# Antibody substitutions at a site on nicotinate-nucleotide adenylyltransferase

A helical tyrosine, contacted by four heavy-chain side chains of the starting antibody Fv, marks this site on a Bacteroidota nicotinate-nucleotide adenylyltransferase. All structures and binding effects described here are computed predictions, not experimental findings.

Target: MIHQNPSKIFRVVVYGPESTGKTTLCQDLAAHYKTQWVPEFARLYLQKKWDKKREVCSIEDLPLIAKGQMELENQLITKANKILFCDTNILVTQIWSETHFDGYCDPIIKQTVDQVHYDFYLLTGIDVPWEQDDLRDRPNDRKNMFKYFHKNLISKDLKFKYIKGSREKRIKTAQTAIDSIFLLDAESERL

Starting Fv: VH: QVQLQQPGAELVRPGASVKLSCKASGYDFEDRWMNWFKQRPDQGLEWIGRIFGKIDFGHYNQKFKDKAILTVDRSSSTAYMQLSSLTSEDSAVYYCTRRWFDKDTQGGWDYWGQGTSVTVSS VL: DVVMTQTPLSLPVSLGDQASISCRSSQTLSRFGFMTDQHWYLQKPGQSPKLLIYKVRNLFSGVPDRFSGSGSGTDFTLKISRVEAEDLGVYFCSQTRFFPQTFGGGTKLEIK

The predicted pose of the binder on its target:
Amino acid sequence: MIHQNPSKIFRVVVYGPESTGKTTLCQDLAAHYKTQWVPEFARLYLQKKWDKKREVCSIEDLPLIAKGQMELENQLITKANKILFCDTNILVTQIWSETHFDGYCDPIIKQTVDQVHYDFYLLTGIDVPWEQDDLRDRPNDRKNMFKYFHKNLISKDLKFKYIKGSREKRIKTAQTAIDSIFLLDAESERL
Amino acid sequence: QVQLQQPGAELVRPGASVKLSCKASGYDFEDRWMNWFKQRPDQGLEWIGRIFGKIDFGHYNQKFKDKAILTVDRSSSTAYMQLSSLTSEDSAVYYCTRRWFDKDTQGGWDYWGQGTSVTVSS
Amino acid sequence: DVVMTQTPLSLPVSLGDQASISCRSSQTLSRFGFMTDQHWYLQKPGQSPKLLIYKVRNLFSGVPDRFSGSGSGTDFTLKISRVEAEDLGVYFCSQTRFFPQTFGGGTKLEIK
């Protein structure tokens, strides 16, 4: 099944619609905090499936993608320095399933979302332009996807910070939010 | 058995509003999107939008954002669509539907209500 | 919005004939790692639409194998190898790759 290993490492998820600069932000933050980041497993998984089997994505791949993402997180958290940055997580996989498969989401993914813990979310804005190879939804539909991602954080009472602007502003905003929460968490443990 | 039950007809006056119902049974209502379509005579179908009951979230076609409001009543497993400021162009058959397409699930699901015929008298 | 253009608008046939309906999208429906989100529906008089073929070529449950779908990119075709009376009605192509989902204007399959 899908199991998140226990750890005292602070877990921050970079979270939001496709083409919102999540990977760049993860890389920049990991460099700043001199720690590890977990890359998005789905693209490597789907490319490998195509290369080996000549098969495209199916709904049954989503639990396997979720499992691979968690296994990669569990490996990298053992090498993390106080904080681990995750380029997406199991909640993003659930959202993708719900939006592309008419609300359906595999019970193992839904169960896992209810069992895992992440300390903070960085909600990436849609003010990044479309890339030339992007075959995704139109910009007005990106706004709808952003609203859906945001609603999921609110409905689950998850802690987050909205991230927008230039690459430098996004990094600074994220650093400020993380430093504040990391300090508060350290004070809480002393009580 | 999955069923989507819609009233057969609604007669309304121009400028008024109407609230169309779609009662679902035979599945976990809040775990699936409910889609709405408009079909005028001799025309294709237009997607109005969809609503996800689990988090009460509506996703609208921009064309209908100021015309339609989608809501749900989880306790009665009923989806609603309110159409406002009715004109003759709103006279159509309106379908609620639940469907999704996936090879791995043998074609997904394809359930349609029987449709509600809305007539806006001039 | 993605425009789905069907031809012909009307297709008169005799029972037992082969039938072919074309559909063209205004944008490519292909995307990396996924099947193409182009579908076919049949609507009989007084009924709601019924799914026939999803993702270009996959027959929906209970659909006879005299129906077939083909195509890629922007060009798609529905074929019926031997038309039966129950096949008469209006056929719609659709796409779900882009929001809003869109349908073609329909092709009426009717007895000549």

Numbering is sequential along each chain. Antibody residues are labelled heavy or light; all others belong to the target. The baseline is the best design so far, initially the starting Fv.

## 1. Heavy 102, light 33

Heavy Asp102 to Thr changes a CDR-H3 residue without steady contacts; light Gly33 to Phe changes a CDR-L1 residue whose backbone hydrogen-bonds to Cys57. The pair is predicted to strengthen binding and becomes the baseline. Light Phe33 keeps that bond and packs against Leu46, Gln47 and Trp50, while heavy Thr102 only grazes Ile59. Covering this largely nonpolar helical patch probably helps, though neither substitution is isolated.

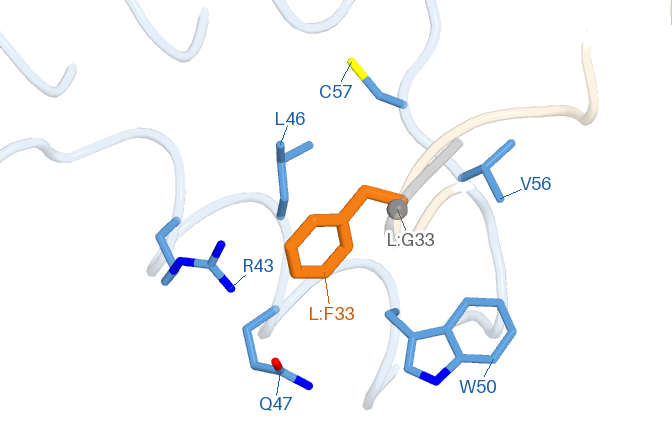
Light Gly33 to Phe near Leu46, Gln47, Trp50 and Cys57, with old side chains gray, new ones orange and target residues blue. Each close-up shows one of several predicted models, with close polar atoms joined by dashes; the description keeps to bonds found in a majority of the models.

## 2. Light 34, 35 and 99

Light Phe34 to Thr, Met35 to Pro and Phe99 to Trp alter contacts with Cys57 and Trp96, Val56, and Asp141, respectively. Predicted binding is sharply reduced. Light Thr34 retains Trp96 but loses Cys57, suggesting poorer filling; proline may also constrain the loop.

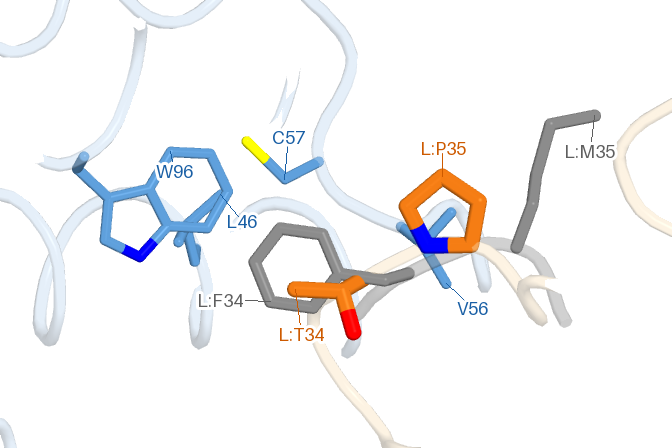
Light Phe34 to Thr and Met35 to Pro near Val56, Cys57 and Trp96.

## 3. Heavy 33 and 54, light 32 and 97

Heavy Trp33 to Ala removes a ring contacting Glu98, Asp102 and Tyr148, and heavy Lys54 to Arg changes Glu98's salt-bridge partner. Light Phe32 to Arg and Arg97 to Trp replace residues with little or no contact. The combination is expected to enhance affinity and is carried forward.

The pose shifts. Heavy Ala33 bonds backbone to backbone with Asp102, which gains a salt bridge from heavy Arg50. Heavy Arg54 reaches Glu98 and Asn152, light Arg32 pairs with Asp134, and light Trp97 packs against His100, Asp137 and Arg138. Better charge pairing plausibly contributes, but individual effects are unresolved.

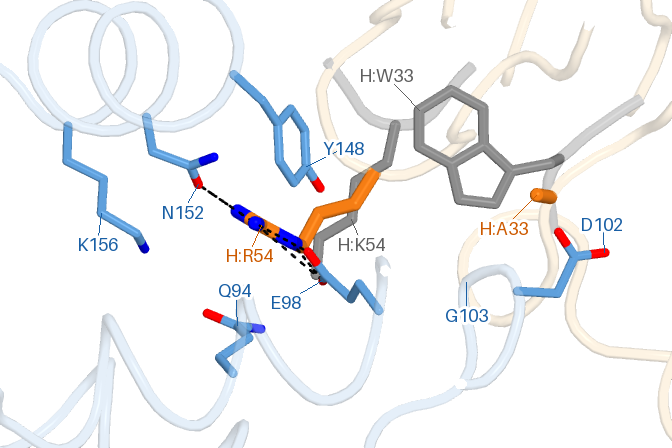
Heavy Lys54 to Arg and Trp33 to Ala near Glu98, Asp102, Tyr148 and Asn152.

## 4. Light 97 and 99

Light Trp97 to Ser removes the ring against His100, Asp137 and Arg138; light Phe99 to Trp enlarges another beside Arg138. Predicted binding is essentially unchanged, and the baseline stays. The serine makes no steady contact and light Trp99 packs against Asp141, suggesting that light Trp97 is dispensable or its loss is offset.

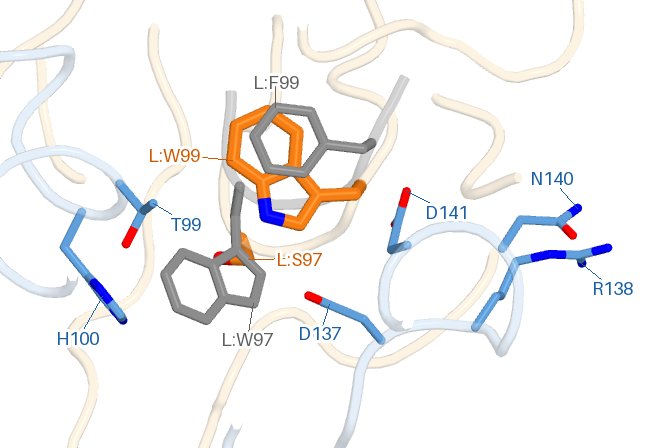
Light Phe99 to Trp and Trp97 to Ser near His100, Arg138 and Asp141.

## 5. Heavy 101, light 35 and 99

Heavy Phe101, without steady contacts, becomes Tyr; light Met35, against Val56, becomes Gly; and light Phe99, against Arg138, becomes Trp. Expected affinity barely moves, so none is retained. The tyrosine reaches Ile59, Phe101 and Asp102, and the tryptophan adds Asn140 and Asp141. These extra contacts bring no evident net benefit.

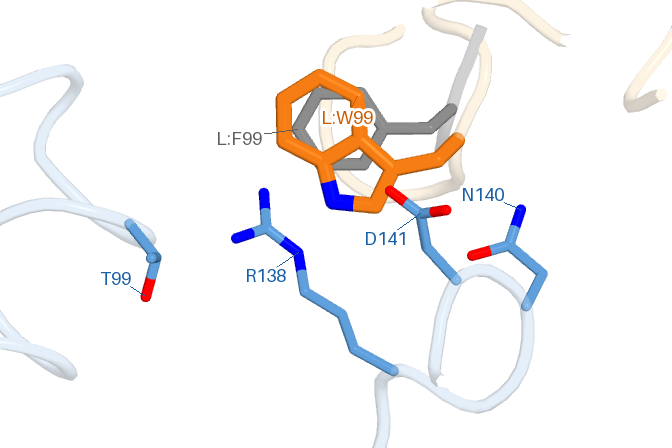
Light Phe99 to Trp near Arg138, Asn140 and Asp141.

## 6. Heavy 33 and 103

Heavy Ala33 to Ser adds a hydroxyl beside Asp102, and heavy Lys103 to Asn removes a charge grazing Ile59 and Glu60. The pair is predicted to destabilize the complex, although the serine adds hydrogen bonds to Asp102. Burying the hydroxyl, or losing a positive charge near Glu60, may cost more than these bonds return.

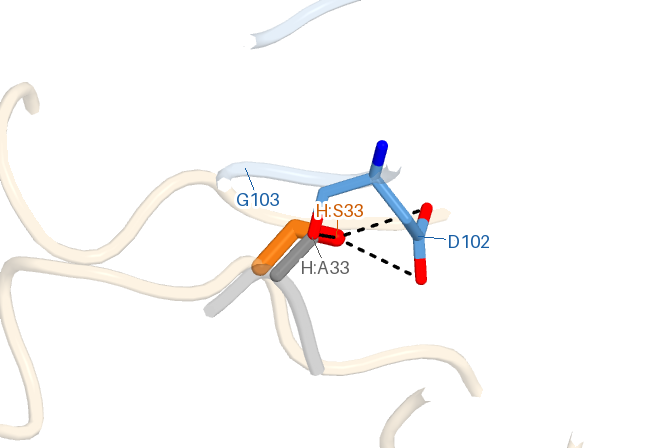
Heavy Ala33 to Ser near Asp102 and Gly103.

## 7. Heavy 52, light 31

Heavy Phe52 to Leu replaces a ring against Glu98, Thr99, Gly103 and Tyr148; light Arg31 to Ser shortens a residue against Asp137. Predicted binding stays about level, and the baseline stands. Leucine keeps only the Tyr148 contact, so a sizeable nonpolar side chain may suffice here.

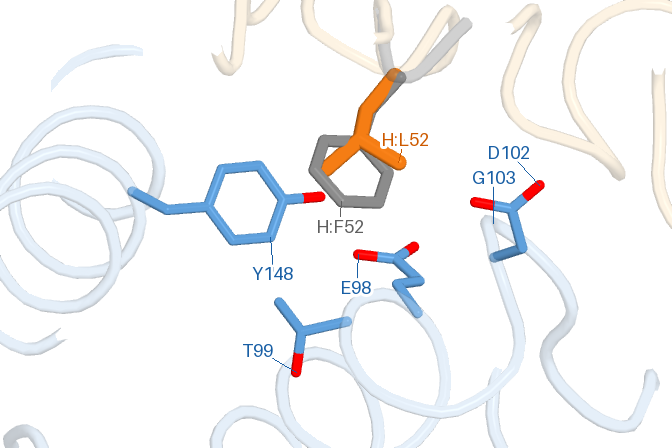
Heavy Phe52 to Leu near Glu98, Thr99, Gly103 and Tyr148.

## 8. Heavy 32 and 52, light 97

Heavy Arg32 to Gly removes marginal contacts from Asp102 to Tyr104. Heavy Phe52 to His alters the ring beside Glu98 and Tyr148, and light Trp97 to Ser removes the ring against His100. The design is predicted to weaken binding greatly, and its pose cannot be placed reliably. Since design 4 tolerates light Ser97, the polar histidine or flexible glycine is the likelier cause.

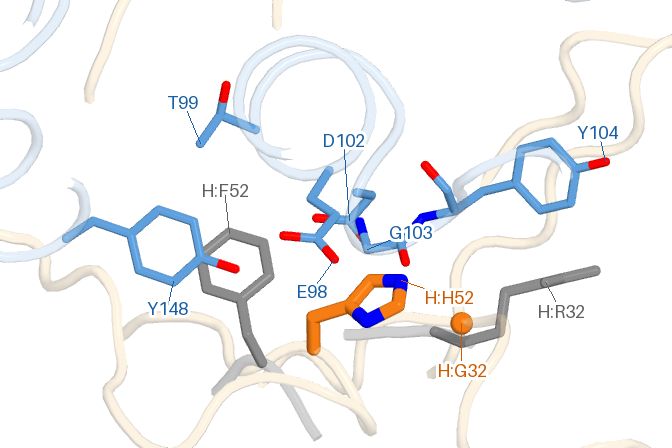
Heavy Phe52 to His and Arg32 to Gly, overlaid on the earlier pose near Glu98, Tyr104 and Tyr148.

## 9. Heavy 50 and 56, light 34 and 99

Heavy Arg50 to Tyr replaces a partner of Thr99 and Asp102, and heavy Asp56 to Ser changes a residue backbone-bonded to Lys151. Light Phe34, against Cys57, Trp96 and His100, becomes Tyr; light Phe99, against Arg138, becomes Trp. Together they are expected to reduce affinity. Both light-chain rings gain contacts, but Asp102 loses its salt bridge and its hydrogen bond from heavy Asn35, probably outweighing those gains.

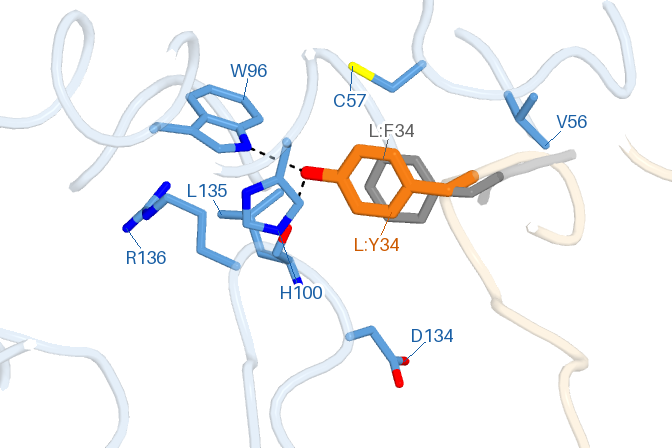
Light Phe34 to Tyr near Cys57, Trp96, His100 and Leu135.

## 10. Heavy 50 and 54, light 32 and 34

Heavy Arg50 to Pro, heavy Arg54 to Ala and light Arg32 to Lys replace the partners of Asp102, Glu98 and Asp134, respectively. Light Phe34, beside Trp96, becomes Tyr. Predicted binding falls steeply, with no dependable pose. Removing two heavy-chain salt bridges is a plausible cause, as is distortion by proline.

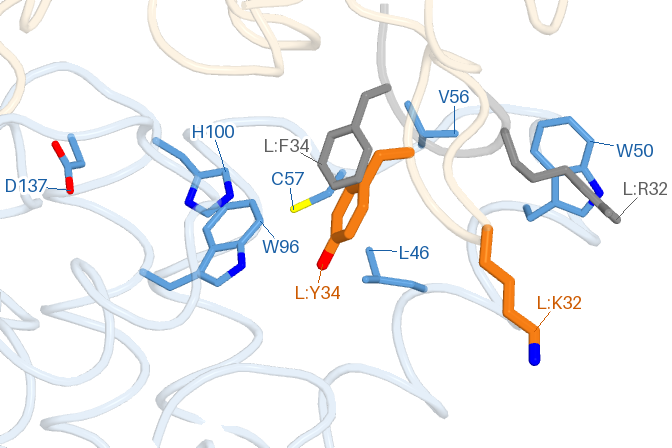
Light Phe34 to Tyr and Arg32 to Lys near Trp50, Cys57 and Trp96.

## 11. Heavy 52 and 55, light 32

Heavy Phe52, against Glu98 and Tyr148, becomes Asp; heavy Ile55, against Tyr148, Lys151 and Asn152, becomes Leu; and light Arg32, paired with Asp134, becomes Asn. This set is predicted to destabilize the complex severely. Leucine preserves its packing, but the Asp134 salt bridge disappears and the new aspartate sits near Glu98, where repulsion is likely.

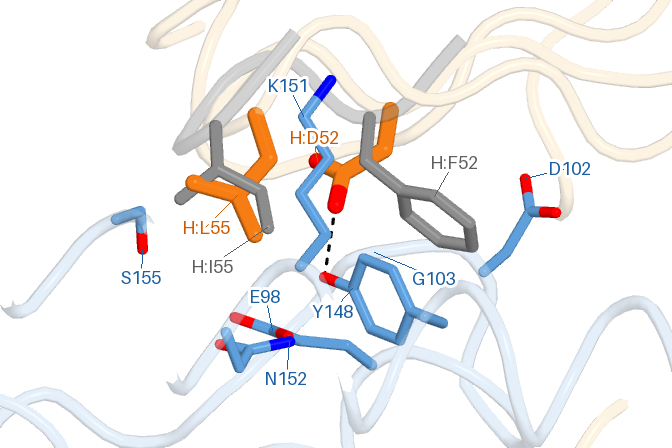
Heavy Ile55 to Leu and Phe52 to Asp near Glu98, Tyr148 and Lys151.

## 12. Light 32 and 97

Light Arg32 to Pro removes the charge paired with Asp134, and light Trp97 to Gly removes packing against His100, Asp137 and Arg138. Little change in affinity is predicted, and the baseline is kept. Proline still packs against Asp134, while glycine only brushes Asp137. Neither original side chain appears essential.

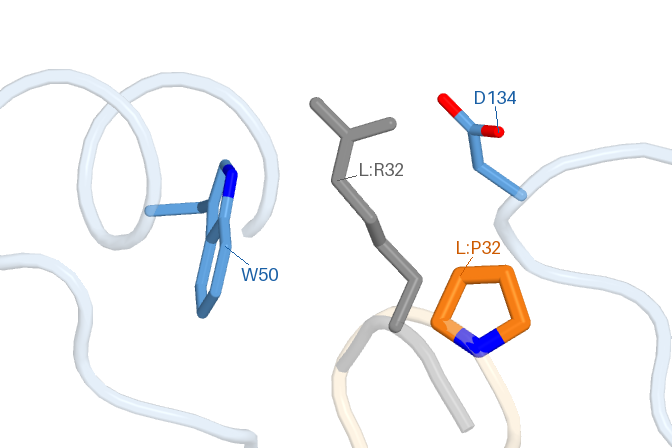
Light Arg32 to Pro near Trp50 and Asp134.

## 13. Heavy 52, 55, 99 and 103

Heavy Phe52 to Val and Ile55 to Leu alter packing around Tyr148. Heavy Arg99, against Asp102, becomes Gly, and heavy Lys103, grazing Glu60, becomes Arg. Predicted binding is reduced despite a new salt bridge to Glu60. Valine scarcely reaches Tyr148 and may be too small, though losing heavy Arg99 could also matter.

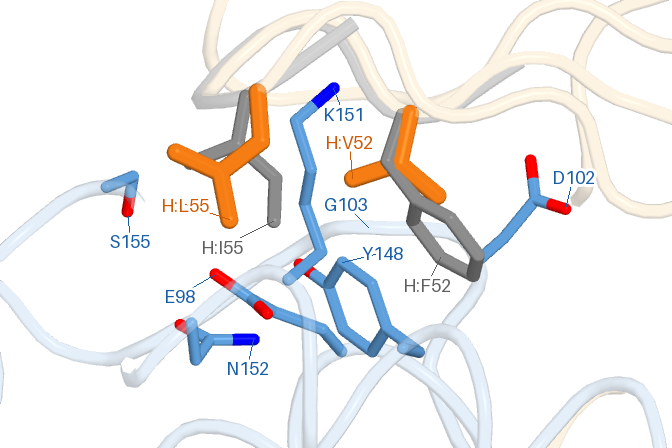
Heavy Ile55 to Leu and Phe52 to Val near Glu98, Tyr148 and Lys151.

## 14. Heavy 55 and 101, light 35

Heavy Ile55, against Tyr148, Lys151 and Asn152, becomes Leu. Heavy Phe101, lacking steady contacts, becomes Tyr, and light Met35, against Val56, becomes Gly. Predicted binding is improved, making this the new baseline.

The leucine extends to Ser155 and backbone-bonds to Lys151, while the tyrosine packs against Ile59, Phe101 and Asp102. Design 5 shares the tyrosine and glycine, so the difference may reflect leucine's fit along the helix or retention of light Phe99. Leucine does not rescue designs 11 and 13.

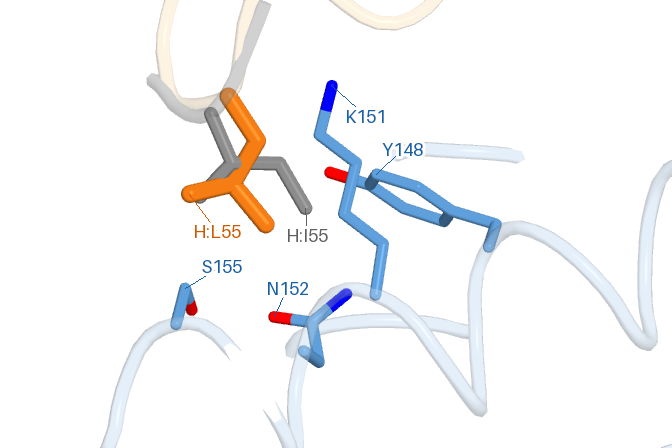
Heavy Ile55 to Leu near Tyr148, Lys151, Asn152 and Ser155.

## 15. Light 31 and 98

Light Arg31, now salt-bridged to Asp137, becomes Gly; light Phe98, grazing Asn140, becomes Pro. Predicted binding is about the same, and neither is adopted. The salt bridge disappears, but light Arg32 gains a backbone bond to Asp137, possibly compensating.

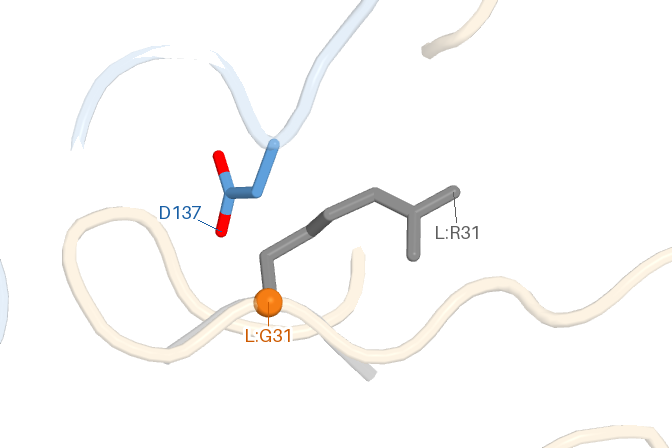
Light Arg31 to Gly near Asp137.

## 16. Light 30 and 98

Light Ser30 to Arg changes a residue without steady contacts, and light Phe98 to Pro again removes the ring near Asn140. The complex is predicted to be similarly stable, leaving the baseline in place. Neither new residue engages the target appreciably, suggesting peripheral positions.

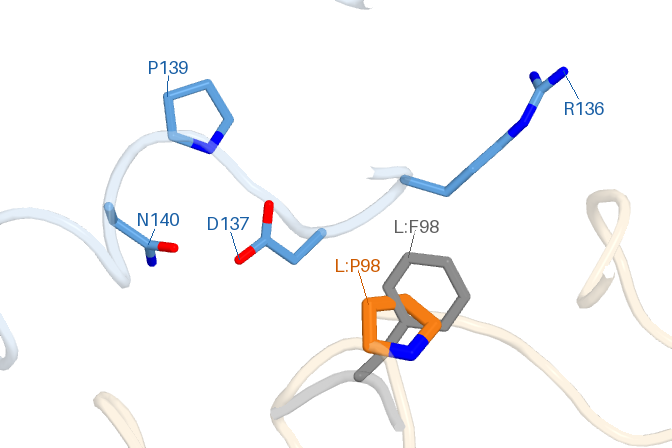
Light Phe98 to Pro near Asp137, Pro139 and Asn140.

## 17. Heavy 54, light 33 and 98

Heavy Arg54 to Gly removes the partner of Glu98, Tyr148 and Asn152. Light Phe33, spanning Leu46, Gln47, Trp50, Asp134 and Leu135, becomes Leu, and light Phe98, near Asn140, becomes Glu. The combination is predicted to weaken binding. Glutamate hydrogen-bonds to Asn140, but glycine makes no steady contact and leucine loses Gln47 and Leu135. Either loss could be responsible.

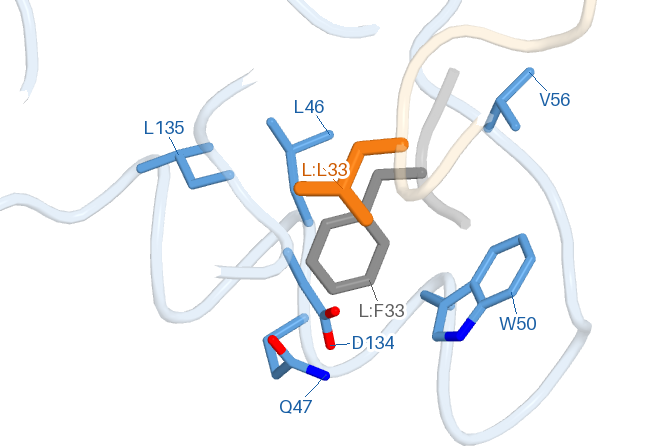
Light Phe33 to Leu near Leu46, Gln47, Trp50 and Leu135.

## What the predictions favor at this site

Design 14, which carries the substitutions of designs 1 and 3, is best overall. Its predicted binding is far stronger than that of the starting Fv, and its interface is modelled with confidence.

Final Fv: VH: QVQLQQPGAELVRPGASVKLSCKASGYDFEDRAMNWFKQRPDQGLEWIGRIFGRLDFGHYNQKFKDKAILTVDRSSSTAYMQLSSLTSEDSAVYYCTRRWYTKDTQGGWDYWGQGTSVTVSS VL: DVVMTQTPLSLPVSLGDQASISCRSSQTLSRRFFGTDQHWYLQKPGQSPKLLIYKVRNLFSGVPDRFSGSGSGTDFTLKISRVEAEDLGVYFCSQTWFFPQTFGGGTKLEIK

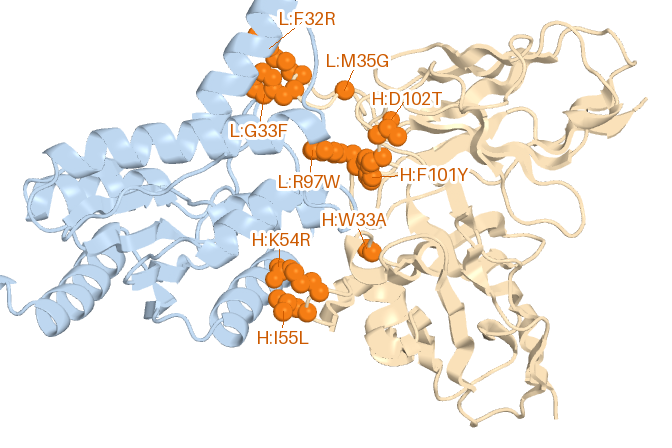
The final complex, with the target pale blue, the antibody pale orange and side chains differing from the start as orange spheres.

Because substitutions come in groups, these preferences are inferences. The predictions favor arginines at heavy 50 and 54, facing Asp102 and Glu98, and a small alanine at heavy 33. Heavy 52 suits phenylalanine or leucine. Heavy Leu55 and Phe57 cover the Tyr148 helix, with heavy Tyr101 against Ile59 and Phe101. On the light chain, phenylalanines at 33 and 34 suit the surfaces around Trp50 and Trp96, whereas positions 30–32 and 97–99 appear more tolerant.

The predictions argue against small, polar or acidic residues at heavy 52, against removing the heavy-chain arginines at 50 and 54, and against trading nonpolar packing or these salt bridges for extra hydrogen bonds.